# A minibinder against NIF3, swap by swap

The target is NGG1p interacting factor NIF3, or possibly one domain of it. Every structure and binding effect described here is a computed prediction, however plausible, and none has been measured.

Target sequence: MEQIVKLIVAVPEAHEEKVRLALGKAGAGRIGNYDYCSFVYKGVGHYRPLEGTKPFIGEHGAIADVAEVHIATVCFVSDLPRVLAAMREAHPYEEIAYDIIPLRNHEFAHLVPRKNNNGKKHNGKKP

Starting design: GREKYLQQIREEKEEFERMLKKNFENFVREVKKVKKKAKKGKISKKTEKRNLRDAYFAYKLGLEMIGKSYQAHVARIRREMAEDEAKQ

The 88-residue binder meets the target with two helices. Helix 1 touches the target's N-terminus and the region around Pro81. Helix 2 runs from the target's Arg88, across a hydrophobic patch that includes Val5, Val77 and Ile100, to His106, Glu107 and His110. Below, swapped residues belong to the binder and their contact partners to the target.

## 1. Glu15Asp + Leu61Ala

Glu15 hydrogen-bonds to the backbone of Met1, while Leu61 grazes Val5, Val77, Leu80, Ile100 and Pro102. The variant is predicted to bind far less strongly than the starting design and cannot be placed reliably. Shortening these side chains may cost the hydrogen bond and leave a hydrophobic gap.

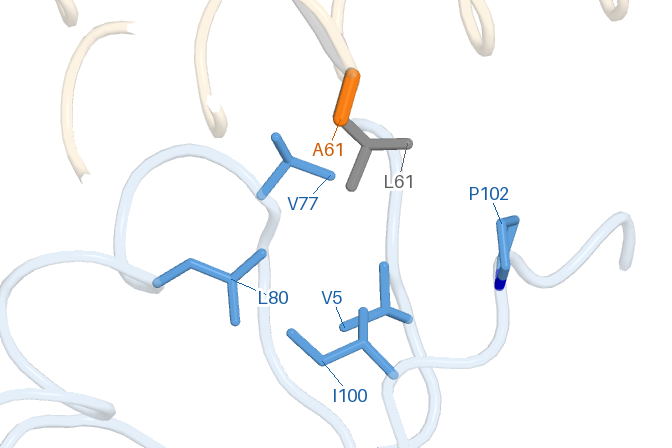
Leu61Ala overlaid on the earlier pose near target Val5, Val77 and Ile100, with the old side chain gray, the new one orange and target residues blue. Only one of the repeated predictions is pictured each time, with dashes for its possible hydrogen bonds; the text counts only contacts that most of the models share.

## 2. Glu15Phe + Phe57Trp + Ile66Leu

Glu15 bonds to Met1, Phe57 rests on Ile100, and Ile66 on Gln3. The design behaves as a severely compromised binder in the model, with no dependable pose. Phenylalanine cannot supply glutamate's hydrogen bond, though the other swaps may share the blame.

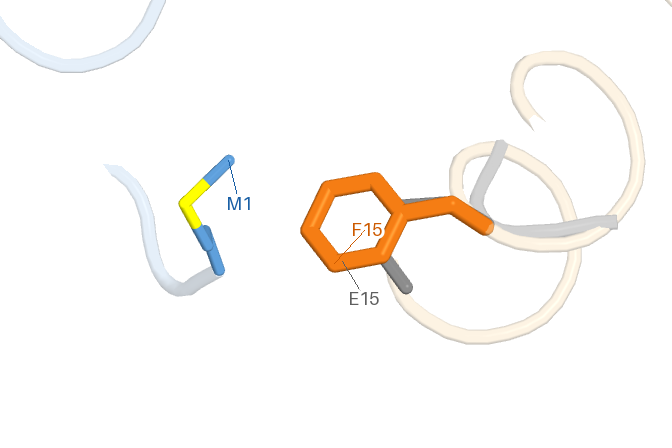
Glu15Phe overlaid on the earlier pose beside target Met1.

## 3. Lys22Arg + Ile66Lys

Lys22 forms a salt bridge with Glu2, and Ile66 lies against Gln3. This is predicted to be a much worse binder than the best design so far, and its placement is uncertain. Arginine keeps the charge, so the new charge at 66 is the more obvious, though unconfirmed, suspect.

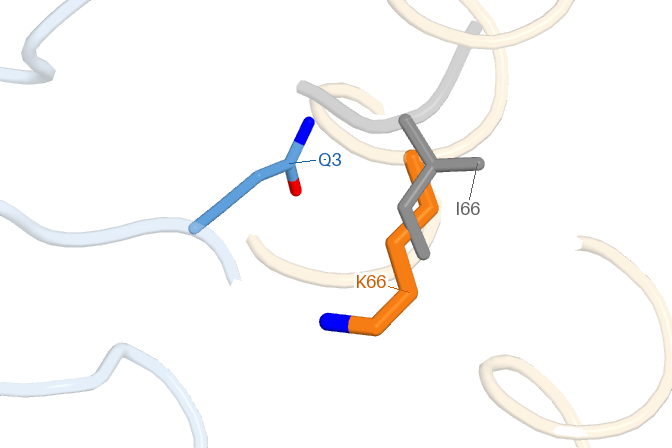
Ile66Lys beside target Gln3.

## 4. Asp54Ser + Ala58Leu

Asp54 touches Pro81 and Leu84 and pairs with Arg88; Ala58 sits against Pro81. In predicted binding, this is a large step backward, and no clear pose emerges. Serine gives up the salt bridge, and leucine may crowd a close-fitting spot.

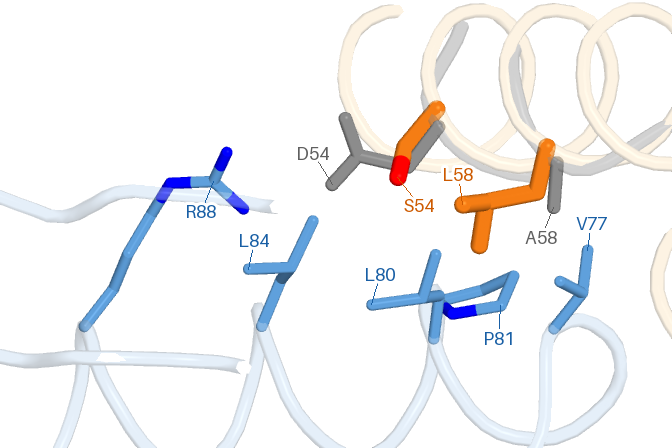
Asp54Ser + Ala58Leu overlaid on the earlier pose near target Pro81, Leu84 and Arg88.

## 5. Met19Arg + Phe57Met + Ser69Phe

Met19 contacts Met1 and Glu2, Phe57 covers Ile100, and Ser69 hydrogen-bonds to His106. The swaps badly hurt modelled binding and leave the pose unresolved. Losing the ring at 57 or replacing a small hydroxyl side chain with a bulky one at 69 could each contribute.

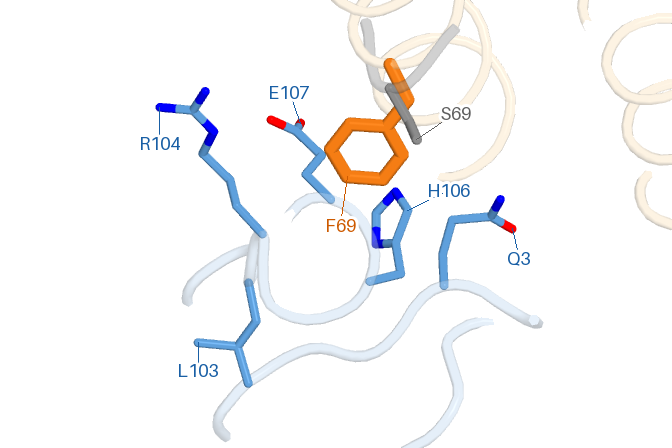
Ser69Phe near target His106 and Glu107.

## 6. Lys22Gln + Leu61Val + Ile66Met

Lys22 pairs with Glu2, Leu61 skims the hydrophobic patch, and Ile66 meets Gln3. The variant is expected to bind far less strongly than the best design so far, without a trustworthy placement. A lost salt bridge and reduced reach into the patch are plausible causes.

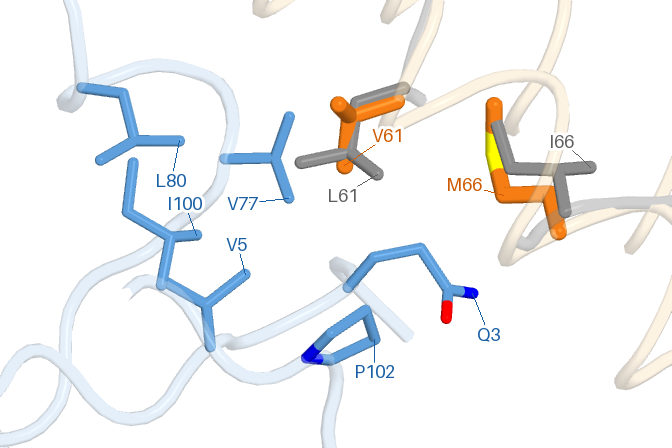
Leu61Val + Ile66Met overlaid on the earlier pose near target Gln3, Val5 and Val77.

## 7. Leu61Ile + Ile66Val

The same patch and Gln3 contacts are involved. This design behaves as a greatly weakened binder in the prediction, again with no settled pose. Both swaps preserve hydrophobicity, which suggests that exact shape matters at one or both positions.

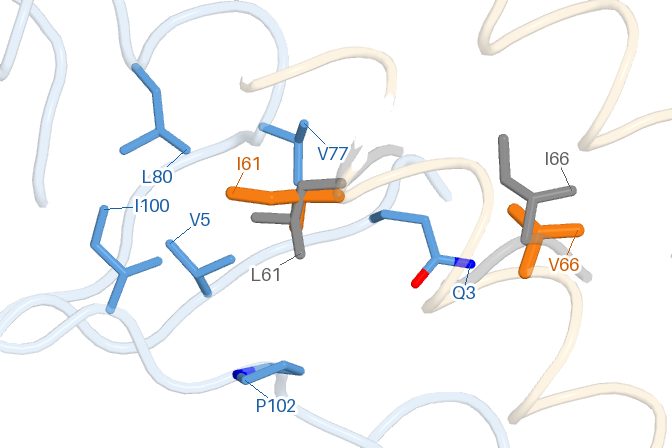
Leu61Ile + Ile66Val near target Gln3, Val5 and Val77.

## 8. Ile66Gln + Ser69Gly

Ile66 leans on Gln3, and Ser69 both touches and hydrogen-bonds to His106. The variant is a worse predicted binder than the best design so far. Gln66 and Gly69 only brush those partners. The binder's His73 gains a hydrogen bond to the backbone of His106, apparently too little to offset the looser fit.

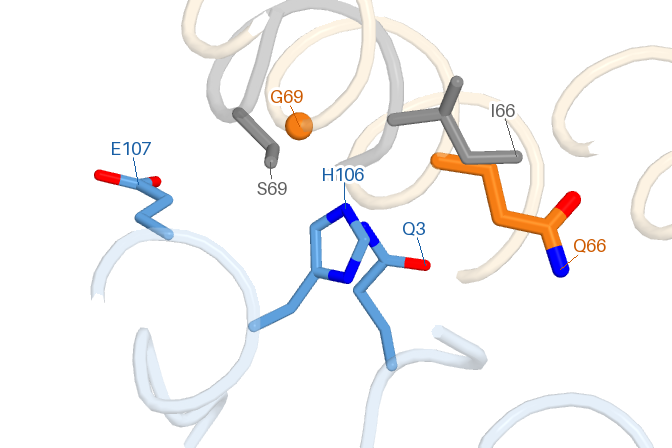
Ile66Gln + Ser69Gly beside target Gln3, His106 and Glu107.

## 9. Met65Ala + His73Asn

Met65 nestles among Gln3, Val5, Val77 and Pro102, while His73 touches Glu107. Computed binding takes a large step backward, and the binder's position becomes unclear. Alanine probably leaves empty much of the space methionine fills.

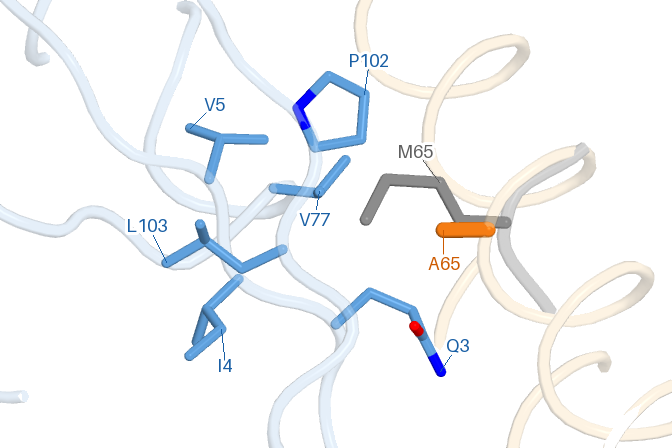
Met65Ala overlaid on the earlier pose near target Gln3, Val5, Val77 and Pro102.

## 10. Met19Glu + Ser69Asp

Met19 lies against Met1 and Glu2, and Ser69 bonds to His106. Together the swaps greatly hurt predicted binding. Glu19 only grazes Met1 and Gln3. Asp69 still touches His106 but loses the hydrogen bond and sits near Glu107, where the two negative charges probably repel.

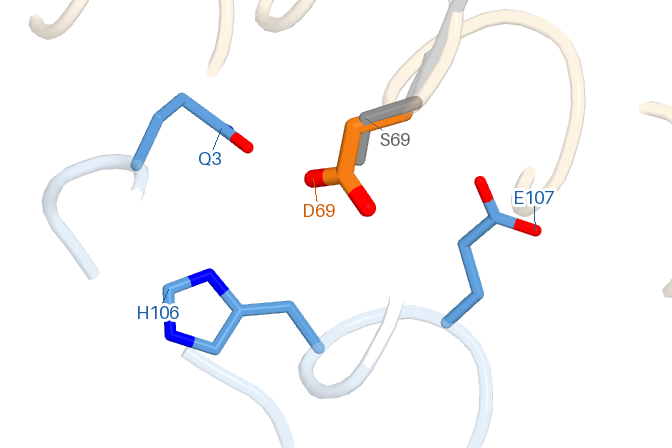
Ser69Asp beside target His106 and Glu107.

## 11. Arg50Glu + His73Asn

Arg50 presses against the like-charged Arg88, and His73 against Glu107. The variant is predicted to bind about as strongly as the best design so far. Glu50 forms a salt bridge with Arg88, and the binder's Asn51 gains a hydrogen bond to it, while Asn73 only brushes His106 and Glu107. Gains and losses may cancel.

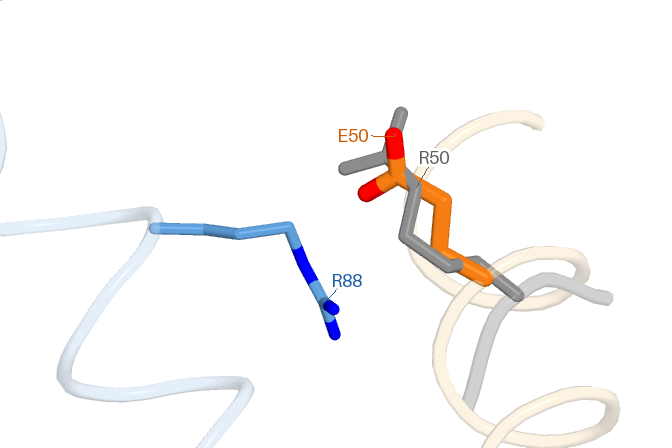
Arg50Glu beside target Arg88.

## 12. Glu30Met + His73Leu

Glu30 touches Pro81, and His73 touches Glu107. In the model, this behaves as a roughly equivalent binder. Met30 keeps the Pro81 contact, but Leu73 scarcely reaches Glu107, and the binder's Ala72 loses its contact there. Close contact with Glu107 may contribute little.

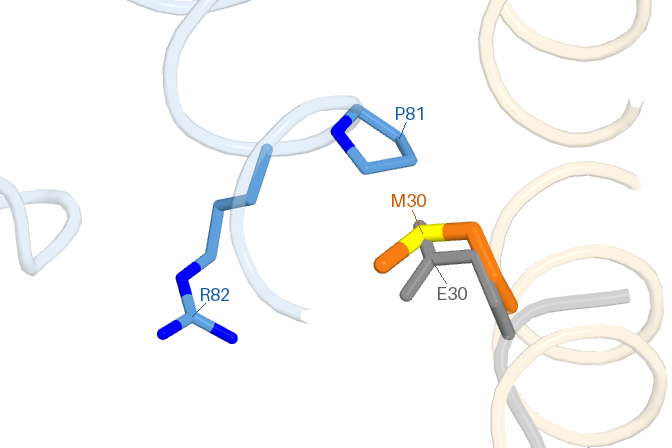
Glu30Met near target Pro81 and Arg82.

## 13. Met19Gln + Arg50Gln + Lys68Arg

Met19 rests on Met1 and Glu2, Arg50 meets Arg88, and Lys68 grazes Glu107. This is a better predicted binder and becomes the best design so far, carrying all three swaps forward.

Gln19 hydrogen-bonds to Gln3 and the backbone of Met1, and Gln50 keeps the Arg88 contact without the charge conflict. Arg68 lies against Arg104 despite their like charges, as flat arginine groups sometimes can. The new bonds and reduced repulsion plausibly help, but no swap is isolated.

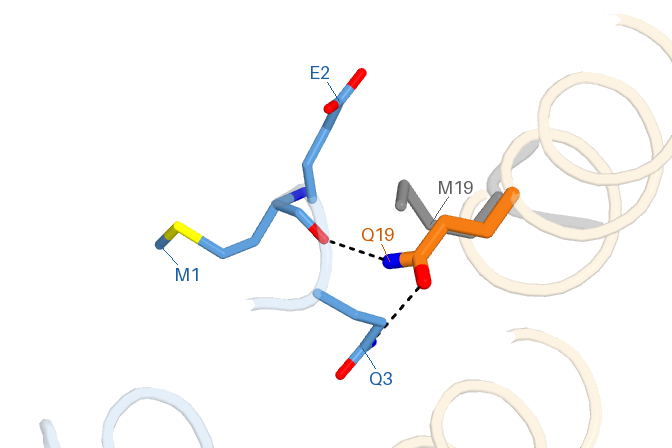
Met19Gln beside target Met1, Glu2 and Gln3.

## 14. Asp54Glu + Met65Leu

Asp54 contacts Pro81 and Leu84 and bridges to Arg88; Met65 now touches Gln3, Val5 and Pro102. Predicted binding falls far behind the best design so far, and no reliable pose is found. Charge and hydrophobicity are preserved, so the longer acid or the branched leucine may fit poorly.

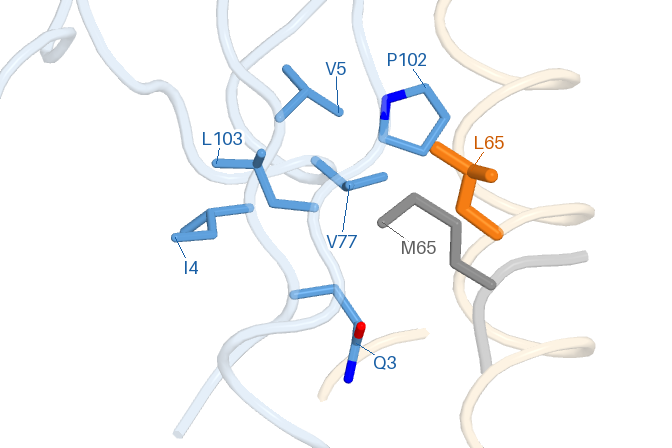
Met65Leu near target Gln3, Val5 and Pro102.

## 15. Lys37Ala + Asn51Tyr + His73Asn

Lys37 has no lasting target contact, Asn51 grazes Ala85, and His73 touches Glu107. The swaps neither appreciably help nor hurt computed binding. Tyr51 rests on Ala85 and hydrogen-bonds to Glu89, and the binder's Lys33 no longer sits near Arg82. Ala37 stays clear of the target, while Asn73 only skims Glu107. The contacts do not explain the lack of gain.

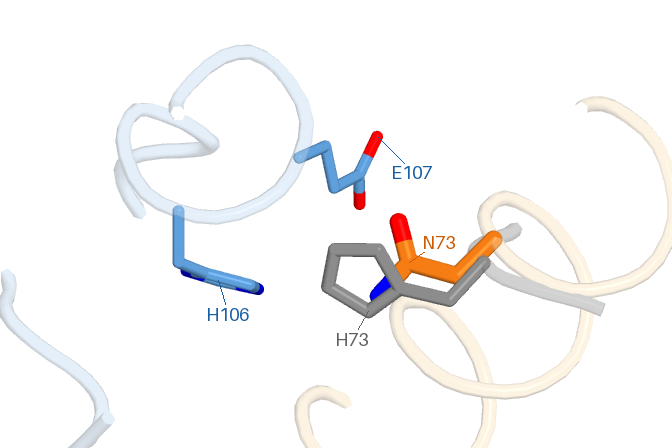
His73Asn beside target His106 and Glu107.

## 16. Glu30Arg + Gln50Ile + Arg53Met

Glu30 touches Pro81, Gln50 touches Arg88, and Arg53 now has no persistent partner. The variant is expected to bind far less strongly than the best design so far and cannot be positioned with confidence. Arg30 might repel the target's Arg82, and isoleucine may be a poor neighbour for Arg88.

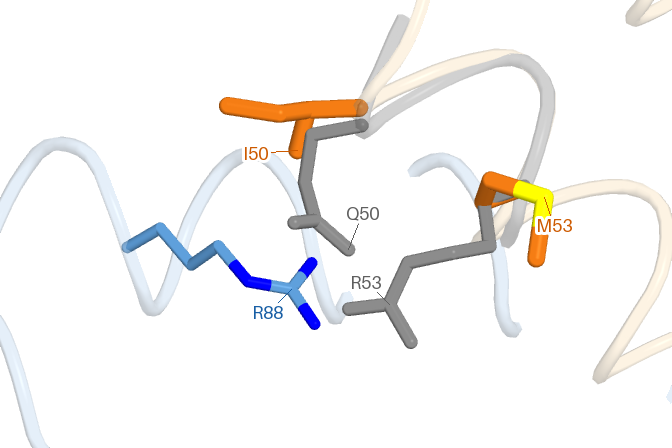
Gln50Ile + Arg53Met overlaid on the earlier pose near target Arg88.

## 17. Lys33Leu + Arg53Lys

Lys33 sits near the like-charged Arg82, while Arg53 makes no lasting contact. The design behaves as an improved binder in the prediction, and both swaps are kept.

Neither new side chain holds a steady target contact. Elsewhere on the binder, Glu30 gains a salt bridge with Arg82, Lys46 gains one with Glu94, and Ala58 reaches Leu80. Removing the charge at 33 may free Arg82 to pair with Glu30, though the swaps are not tested separately.

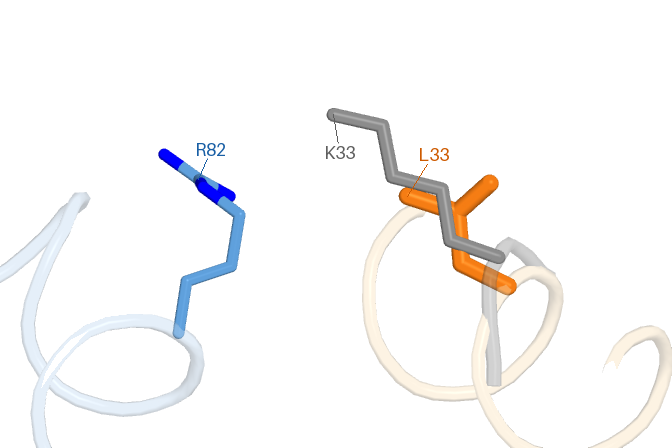
Lys33Leu near target Arg82.

## The best design overall

Design 17 carries Met19Gln + Lys33Leu + Arg50Gln + Arg53Lys + Lys68Arg. It is predicted to bind far better than the starting design, with a confidently modelled interface.

Final design: GREKYLQQIREEKEEFERQLKKNFENFVREVKLVKKKAKKGKISKKTEKQNLKDAYFAYKLGLEMIGRSYQAHVARIRREMAEDEAKQ

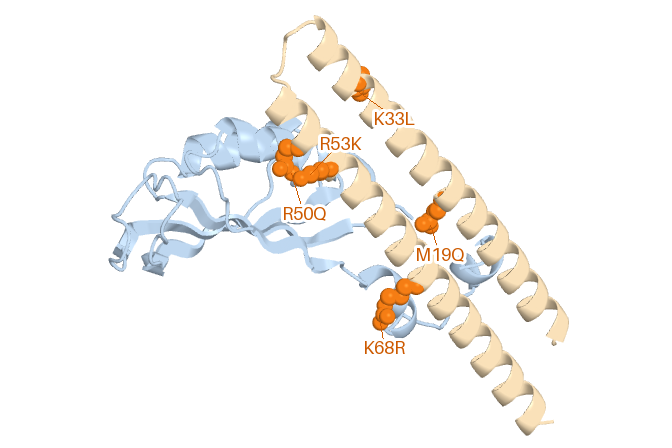
The final complex, with the target pale blue, the binder pale orange and side chains that differ from the start as orange spheres.

## What this target wants

Every design combines swaps, so preferences at single positions are inferences. The predictions favor keeping the binder's hydrophobic centre: aromatic Phe57 on Leu80 and Ile100, small Ala58 against Leu80 and Pro81, Leu61 over the patch, flexible Met65 by Val5 and Pro102, and Ile66 against Gln3. Even conservative swaps here accompany large predicted losses.

Around that centre, they favor Glu15 and neutral, polar Gln19 for hydrogen bonds to the target's N-terminus. The target's Arg82 and Arg88 suit the binder's acidic Glu30 and Asp54, with uncharged Leu33 and Gln50 nearby, while its Glu94 pairs with Lys46. Binder position 73 appears comparatively tolerant.

The predictions argue against reshaping the centre, replacing Lys22 or Ser69, or placing an acid beside the target's Glu107. They generally disfavor positive charge near its Arg82 and Arg88, although the binder's Arg68 against Arg104 suggests that like charges are sometimes tolerated.